# Nanobody substitutions against a Sphingomonas TonB C-terminal domain-containing protein

The surface covered by the nanobody combined an exposed helical face with an adjacent strand and loop, mixing nonpolar patches with basic side chains. It belonged to a TonB C-terminal domain-containing protein from Sphingomonas, possibly represented here by a single domain. Every structure, and every gain or loss described, was computed rather than measured.

Target sequence: MMALALQAAAVAPDVGPPRDWSALAPLPFTTQPDYPASLSSFVEDEVKAGHCVPPKRVDGLSQVDISLAVLIVPGGSVKRIVPQAIDCPTVEQYSAGLILKMSRDNIKASPATDTWYRTSMTFTWGK

Starting nanobody sequence: QVQLQESGGGLVQAGGSLRLSCAASGNPDDLYFMGWYRQAPGKEREFVAAISRDGYTSYADSVKGRFTISRDNAKNTVYLQMNSLKPEDTAVYYCASIPSEYWGQGTQVTVSS

Co-folded model of the target and the binder:
């Protein structure tokens, strides 16, 4: 009589992105997303409300940059998005949501295994 | 088209707890990131908490350690567990998609001293 004690399958650890994102390949969009200036207004409002660190100044404009690590499964779907921690949780989540929408049916990579990529967003607004 | 409906608000004494729910329907890609905002009388609407479909969370500093956001993807529902409530938490609480494209109608939370 065989014992019914089946060995439970090991749960693979849930691994985040590598610590160094500079080695990640750029997220390859099929069609480059359009980034209209209106996307920056939410970020401007969060900075004005004191929810973010002060923006940097570039060429007389206010600017916030954020990198995102994006996990792509075979077949090109997004599995996970991790925004860079910039001490601005609203902008971090906003940026991740935007990248998710821009990535829908729009990734030309089909990696053999789950693979991390890098992308970024830059928000600018003027005074 | 996305529809969001909040419930679970009410009157509670300081130090008490409430659990808010947000039932969501619509295109799953529009519901990947969901969150809670609140608006007190005479104040701007402010971020409270957010959660992604894969469970990544973030919180406003004013609620860290007291509030917990969670979601049940099978029910398409997002929850906000609010503990150690203070009078300053009194507001209308709104469920929203992120980026903030769709909003619920809000549920009132009142914390008495």
């Amino acid at each position: 009589m065989m014992a019914l004690a089946l060995q439970a399958a090991a749960v693979a650890p849930d691994v985040g992105p590598p610590r160094d994102w500079s080695a990640l390949a750029p997220l390859p969009f099929t069609t480059q997303p359009d980034y209209p200036a209106s996307l920056s207004s939410f970020v401007e409002d969060e900075v004005k409300a004191g929810h973010c660190v002060p923006p940097k100044r570039v060429d007389g404009l206010s600017q916030v940059d954020i990198s995102l690590a994006v996990l792509i499964v075979p077949g090109g779907s997004v599995k996970r998005i991790v925004p860079q921690a910039i001490d601005c949780p609203t902008v971090e989540q906003y940026s991740a949501g935007l990248i998710l929408k821009m990535s829908r049916d729009n990734i030309k990579a089909s990696p053999a295994t789950d693979t991390w990529y890098r992308t970024s967003m830059t928000f600018t607004w003027g005074k | 088209q996305v529809q969001l409906q909040e419930s679970g608000g009410g009157l509670v004494q300081a130090g008490g707890s409430l659990r808010l729910s947000c039932a969501a329907s619509g295109n799953p890609d529009d519901l990947y990131f969901m969150g809670w905002y609140r608006q007190a009388p005479g104040k701007e609407r402010e971020f409270v908490a957010a959660i992604s479909r894969d469970g990544y969370t973030s919180y406003a500093d004013s609620v860290k350690g007291r509030f917990t956001i969670s979601r049940d993807n099978a029910k398409n529902t997002v929850y906000l567990q609010m503990n150690s409530l203070k009078p300053e938490d009194t507001a209308v609480y709104y469920c929203a998609s992120i980026p903030s494209e769709y909003w619920g109608q809000g549920t009132q939370v009142t914390v008495s001293s």

Residues were numbered sequentially along each chain, without an antibody numbering scheme. In the starting model, the binder's F33, A50, Y56 and I98 gathered around target Q93, while its Y32 and P99 lay further along the helix. Binder D30 and E101 paired with target K101, and binder D54 with target R80. Each round altered the binder alone and was compared with the baseline, the best design up to that point.

## 1. P99→R

P99→R, in CDR3, was predicted to be damaging. The proline had rested against target Y94, G97 and L98, whereas the arginine variant could not be placed reliably. A long cation probably suited this nonpolar patch poorly, especially near target K101. The starting design remained the baseline.

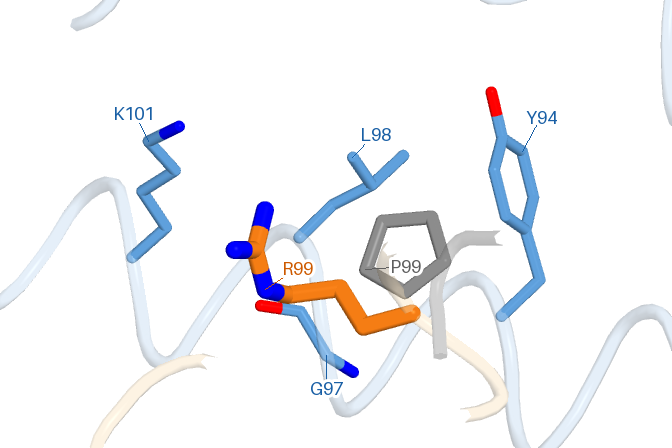
P99→R beside target Y94, G97, L98 and K101, with the old side chain gray, the new one orange and target residues blue. The close-ups each come from a single predicted structure, whose polar contacts are dashed; the text counts only contacts that most of the models share.

## 2. Y32→D/E101→Q

The pair Y32→D/E101→Q was inferior by the score and was discarded. Y32, in CDR1, had touched target L100, and E101, in CDR3, had formed a salt bridge with target K101. The substitutions removed an aromatic ring and that bridge's negative charge together, and with no dependable model of the complex, neither could be singled out.

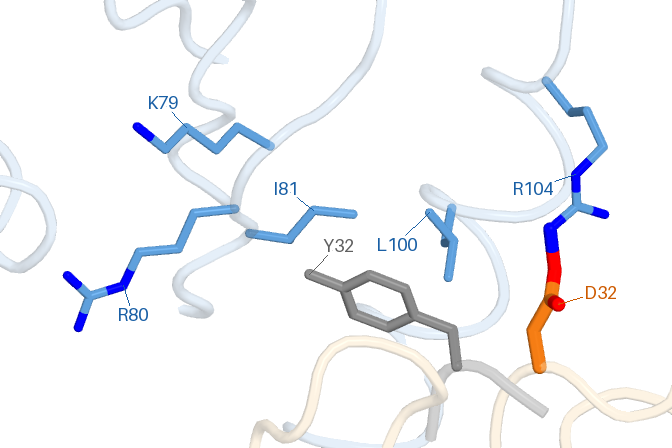
Y32→D with target K79, R80, I81, L100 and R104.

## 3. F33→Y

F33→Y, in CDR1, was predicted to be damaging and was not kept. The phenylalanine had lain over target Q93 and A96. Tyrosine adds only a hydroxyl to that ring, yet the variant's position on the target became uncertain. The contacts did not explain why.

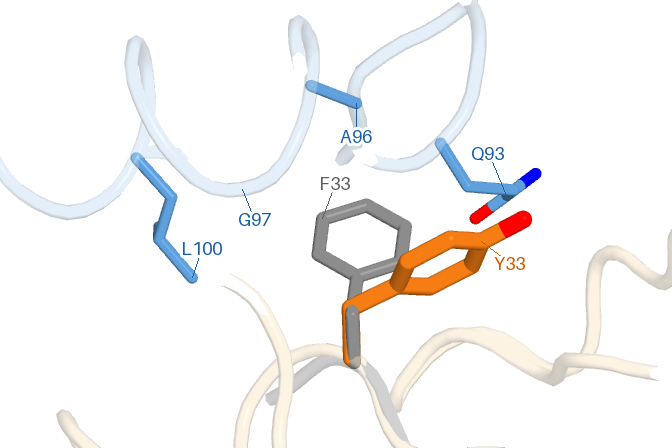
F33→Y, laid onto the earlier design's pose, with target Q93, A96, G97 and L100.

## 4. Y32→K

With Y32→K the design was inferior by the score, so the baseline stood. No trustworthy binding geometry emerged to replace the tyrosine's contact with target L100. Lysine lacks a broad packing face, and its charge may have been unwelcome near target K79 and R80.

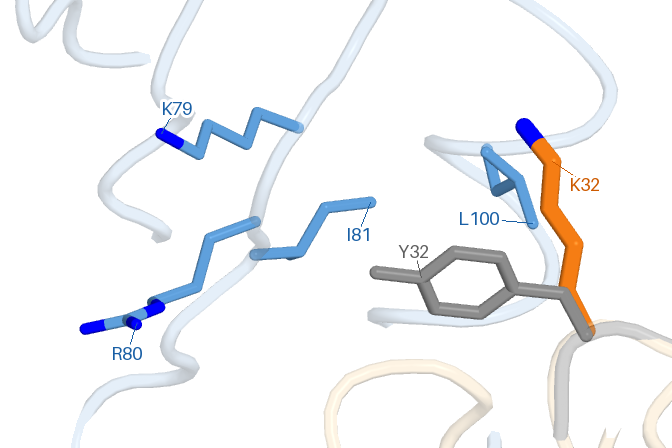
Y32→K, laid onto the earlier design's pose, with target K79, R80, I81 and L100.

## 5. E101→L

E101→L was predicted to be advantageous and became the baseline. The salt bridge to target K101 gave way to packing against target F42 and Y94, and the nanobody shifted. Binder Y32 reached target A96, framework Y37 met target T90, and framework R45 made a backbone hydrogen bond with target H51, although binder Y56 left target Q93. Covering the aromatic patch, together with these wider contacts, apparently outweighed an exposed ion pair.

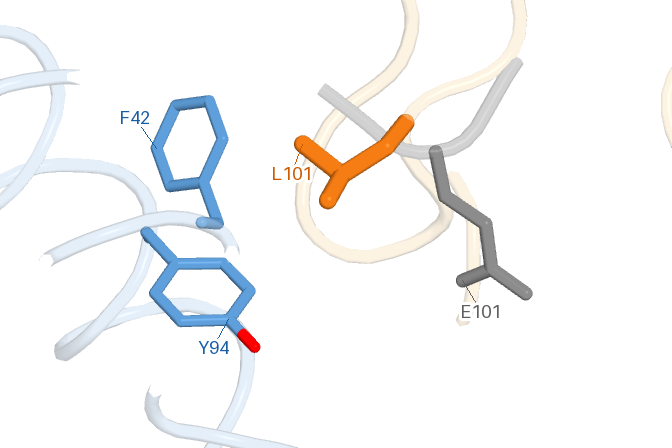
E101→L with target F42 and Y94, the old binder laid onto the new pose.

## 6. S100→F

S100→F, in CDR3, proved inferior by the score and was set aside. The serine had no persistent partner, and the phenylalanine found one in target K101. However, binder Y32 lost target A96 and G97, and binder A50 lost target Q93. In this setting, the added bulk seemed to cost more packing than it supplied.

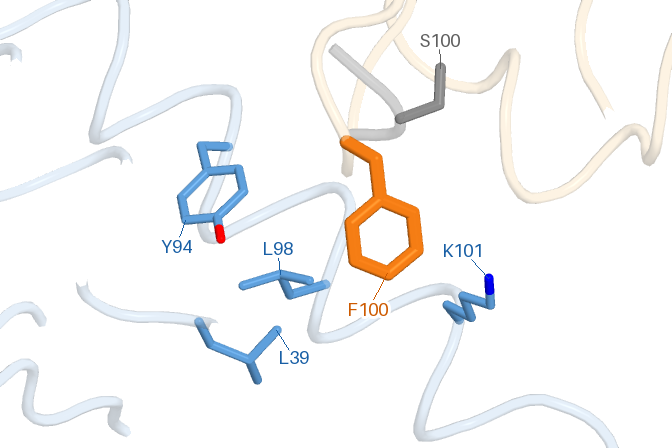
S100→F with target L39, Y94, L98 and K101.

## 7. F33→L

F33→L was predicted to be severely damaging and was rejected. The ring had covered target Q93, and the leucine variant yielded no reliable complex. Leucine is also hydrophobic, so a flat aromatic face may have mattered more here than nonpolar character alone.

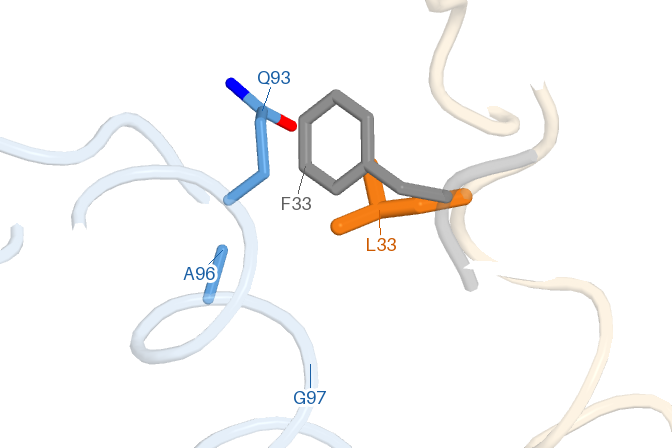
F33→L with target Q93, A96 and G97.

## 8. D29→N

D29→N, in CDR1, was far inferior by the score, leaving the baseline unchanged. The aspartate had formed a salt bridge with target R104, and without it the nanobody could not be positioned with confidence. Because asparagine nearly preserves the shape, the lost charge was the likely cause.

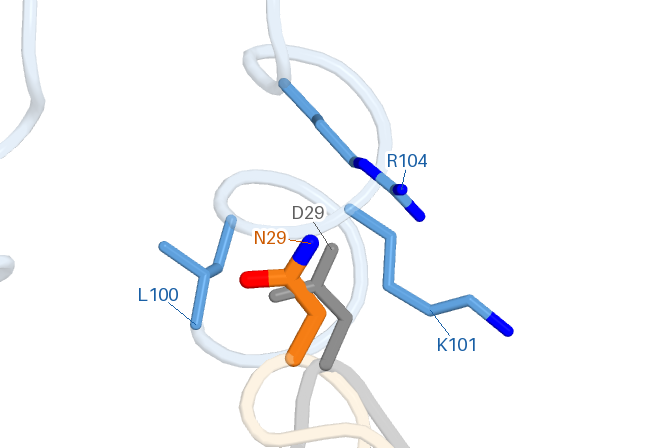
D29→N with target L100, K101 and R104.

## 9. F33→Y/I98→P/S100→F

Together, F33→Y/I98→P/S100→F were predicted to be strongly advantageous, and all were carried forward. Y33 covered target A96 as well as Q93. In CDR3, P98 kept target Q93 but gave up the isoleucine's contact with Y94, while F100 settled on target F42 and Y94, where the serine had made no lasting contact.

Elsewhere, binder D30 left target K101 and took over R104 from binder D29. Binder Y32 exchanged target A96 for R80, and binder L101 touched target K101. F33→Y and S100→F had each been damaging alone, so their effects evidently depended on context. Proline may have reshaped the loop to accommodate F100, but no variant isolated its contribution.

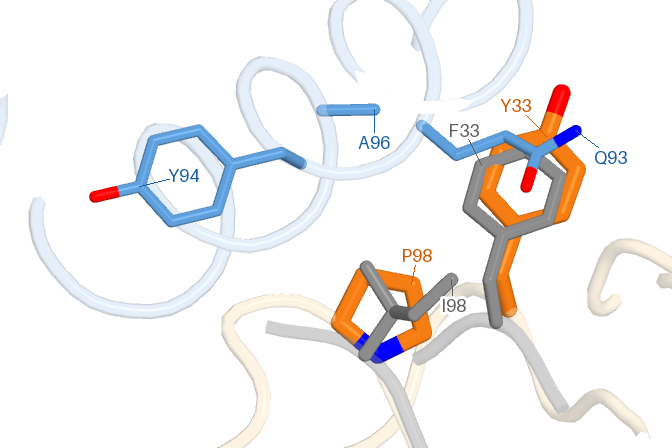
F33→Y and I98→P with target Q93, Y94 and A96.

## 10. Y32→F

Y32→F gave a design far inferior by the score, which was dropped. The tyrosine had packed against target R80, I81 and L100 and hydrogen-bonded to the I81 backbone. Phenylalanine touched target K79, R80 and L100 but could not form that bond. Binder Y33 took it over and left target Q93, while framework F47 lost target T90. The hydroxyl of Y32 thus appeared to hold CDR1 in register with the strand.

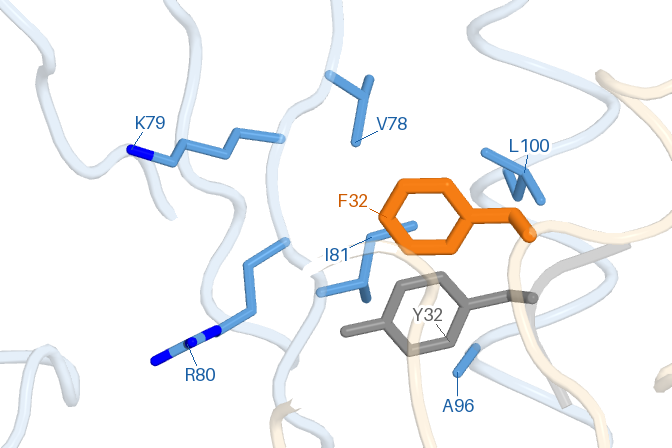
Y32→F with target V78, K79, R80, I81, A96 and L100.

## 11. Y32→L/P99→L

The predicted effect of Y32→L/P99→L was severely damaging, and neither substitution was retained. Y32 had linked the target's strand to L100, and P99 had fitted against target Y94, G97 and L98. The variant had no well-defined placement. Losing the tyrosine's hydrogen bond or the proline's rigidity could each have contributed.

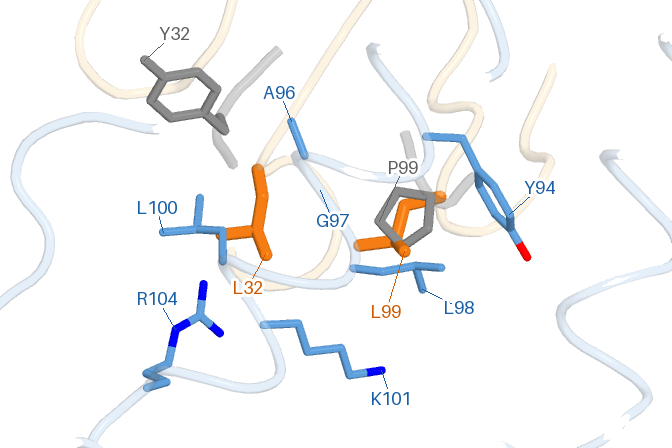
Y32→L/P99→L with target Y94, A96, G97, L98, L100, K101 and R104.

## 12. A50→H/R53→L/Y56→E

The CDR2 combination A50→H/R53→L/Y56→E was far inferior by the score and was abandoned. A50 had only grazed target Q93, as R53 had target V78 and L100, while Y56 had packed against and hydrogen-bonded to target R80. No convincing complex resulted. Histidine may have crowded the space near target Q93, but the individual effects could not be separated.

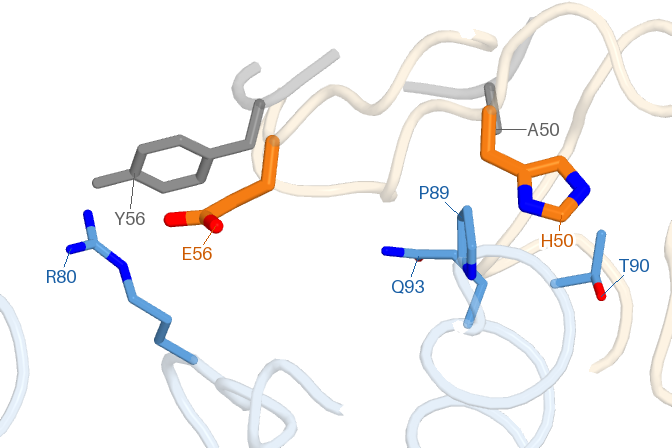
A50→H and Y56→E with target R80, P89, T90 and Q93.

## 13. Y56→D

Y56→D was superior by the score and supplied the new baseline. The tyrosine's packing and hydrogen bond with target R80 were replaced by a salt bridge to the same residue. Charge pairing probably suited this arginine better. The loss in the preceding round may therefore have come from the other substitutions or from glutamate's extra length.

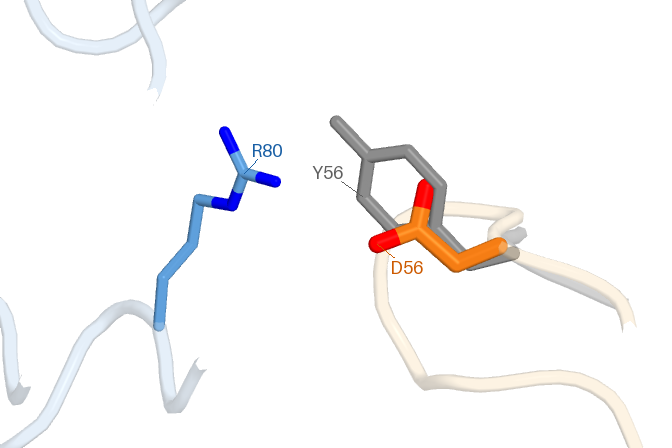
Y56→D with target R80.

## 14. P98→F/L101→I

P98→F/L101→I was predicted to be advantageous, and both substitutions were adopted. Where proline had touched only target Q93, F98 spanned target F42, T90, Q93 and Y94. Binder residue 101 moved from target K101 back to F42 and Y94.

As the nanobody shifted, its D29 regained target R104 and its D30 returned from R104 to K101. Binder Y32 traded target R80 for A96, and framework F47 left target T90. Fuller coverage of the aromatic patch plausibly explained the gain, although the two substitutions shared the credit.

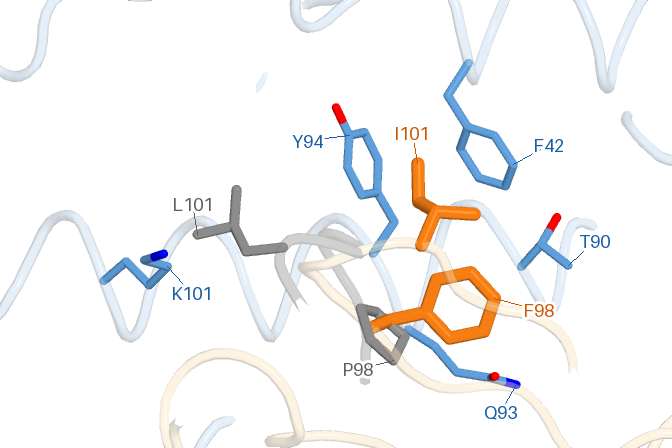
P98→F/L101→I with target F42, T90, Q93, Y94 and K101.

## 15. P99→D/I101→K

P99→D/I101→K was far inferior by the score, and the baseline was kept. The proline had contacted target G97, L98 and K101, whereas the aspartate touched only Y94. The new lysine found no stable partner, forfeiting the isoleucine's packing on target F42 and Y94. Binder F98 and F100 gained contacts, but framework Y37 and R45 lost their hold on target T90 and H51, respectively. Charges seemed ill suited to this largely nonpolar region, though either substitution could have dominated.

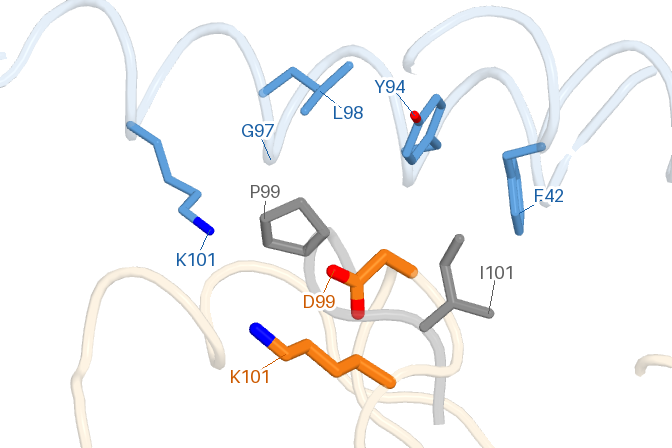
P99→D/I101→K with target F42, Y94, G97, L98 and K101.

## 16. Y32→I

Y32→I was predicted to be damaging and was not adopted. Isoleucine preserved packing on target G97 and L100 but lost A96, I81 and the hydrogen bond to the I81 backbone. Binder D54 and P99 also lost contact with target R80 and K101, respectively. Like the other replacements for Y32, isoleucine lacked the ring-and-hydroxyl combination that appeared to join helix to strand.

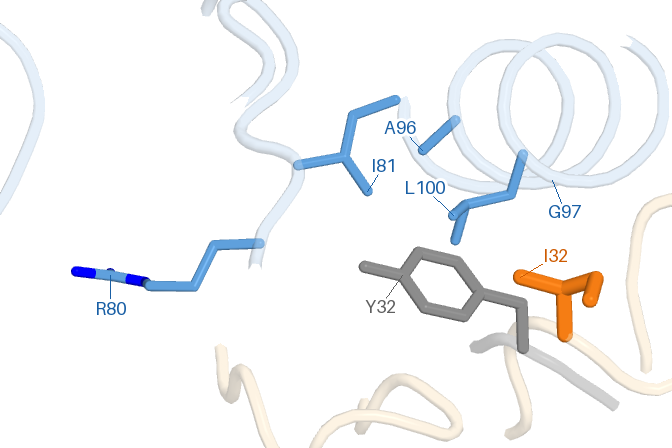
Y32→I with target R80, I81, A96, G97 and L100.

## 17. F98→L

By the score, F98→L was far inferior and was rejected. Of the ring's partners, target F42, T90, Q93 and Y94, leucine retained only Q93. Framework Y37 lost its hydrogen bonds to target T90 and Q93, and framework R45 its salt bridge to target E46. New packing by binder F47 and P99 did not compensate. In this arrangement, the large ring apparently both filled the site and supported the framework contacts.

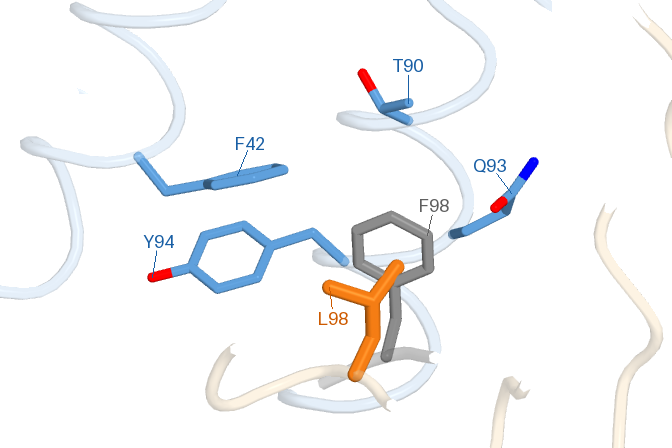
F98→L with target F42, T90, Q93 and Y94.

## The resulting design and the target's preferences

The best design was that of round 14, which differed from the start by F33→Y/Y56→D/I98→F/S100→F/E101→I. It was far superior to the starting nanobody by the score, and its interface was modelled with confidence.

Final nanobody sequence: QVQLQESGGGLVQAGGSLRLSCAASGNPDDLYYMGWYRQAPGKEREFVAAISRDGDTSYADSVKGRFTISRDNAKNTVYLQMNSLKPEDTAVYYCASFPFIYWGQGTQVTVSS

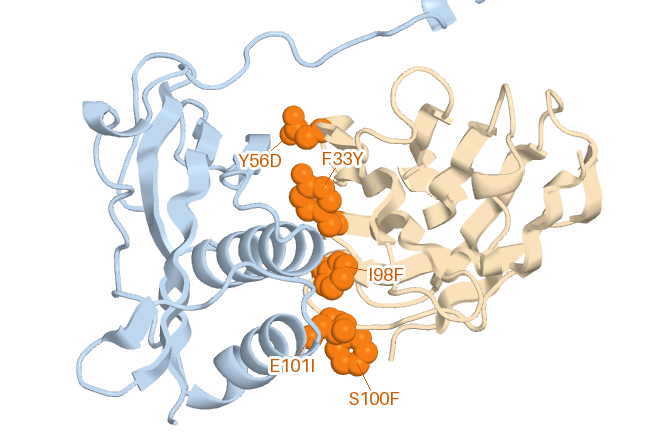
The final complex, with the target pale blue, the binder pale orange and side chains differing from the start as orange spheres.

The predictions favored a nonpolar CDR3 over the target's helices: a large aromatic at binder position 98, proline at 99 against target G97 and L98, and a branched aliphatic at 101 against target F42 and Y94. In CDR1, they favored tyrosine at 32, bonded to the target's I81 backbone, and an aromatic at 33 over target Q93 and A96. Binder Y33 and F100 helped only as part of a combination, and F100 had no clear target contact in the final model.

Around this core, the models favored acidic partners for the target's basic residues, with binder D29 facing R104, D30 facing K101 and D56 facing R80. Framework Y37 and R45 extended the interface toward target T90 and H51, although neither was varied. The predictions argued against replacing binder Y32 or P99, neutralizing D29, exchanging the ring at 33 or 98 for leucine, and placing charge on the CDR3 face that met the target's aromatic patch.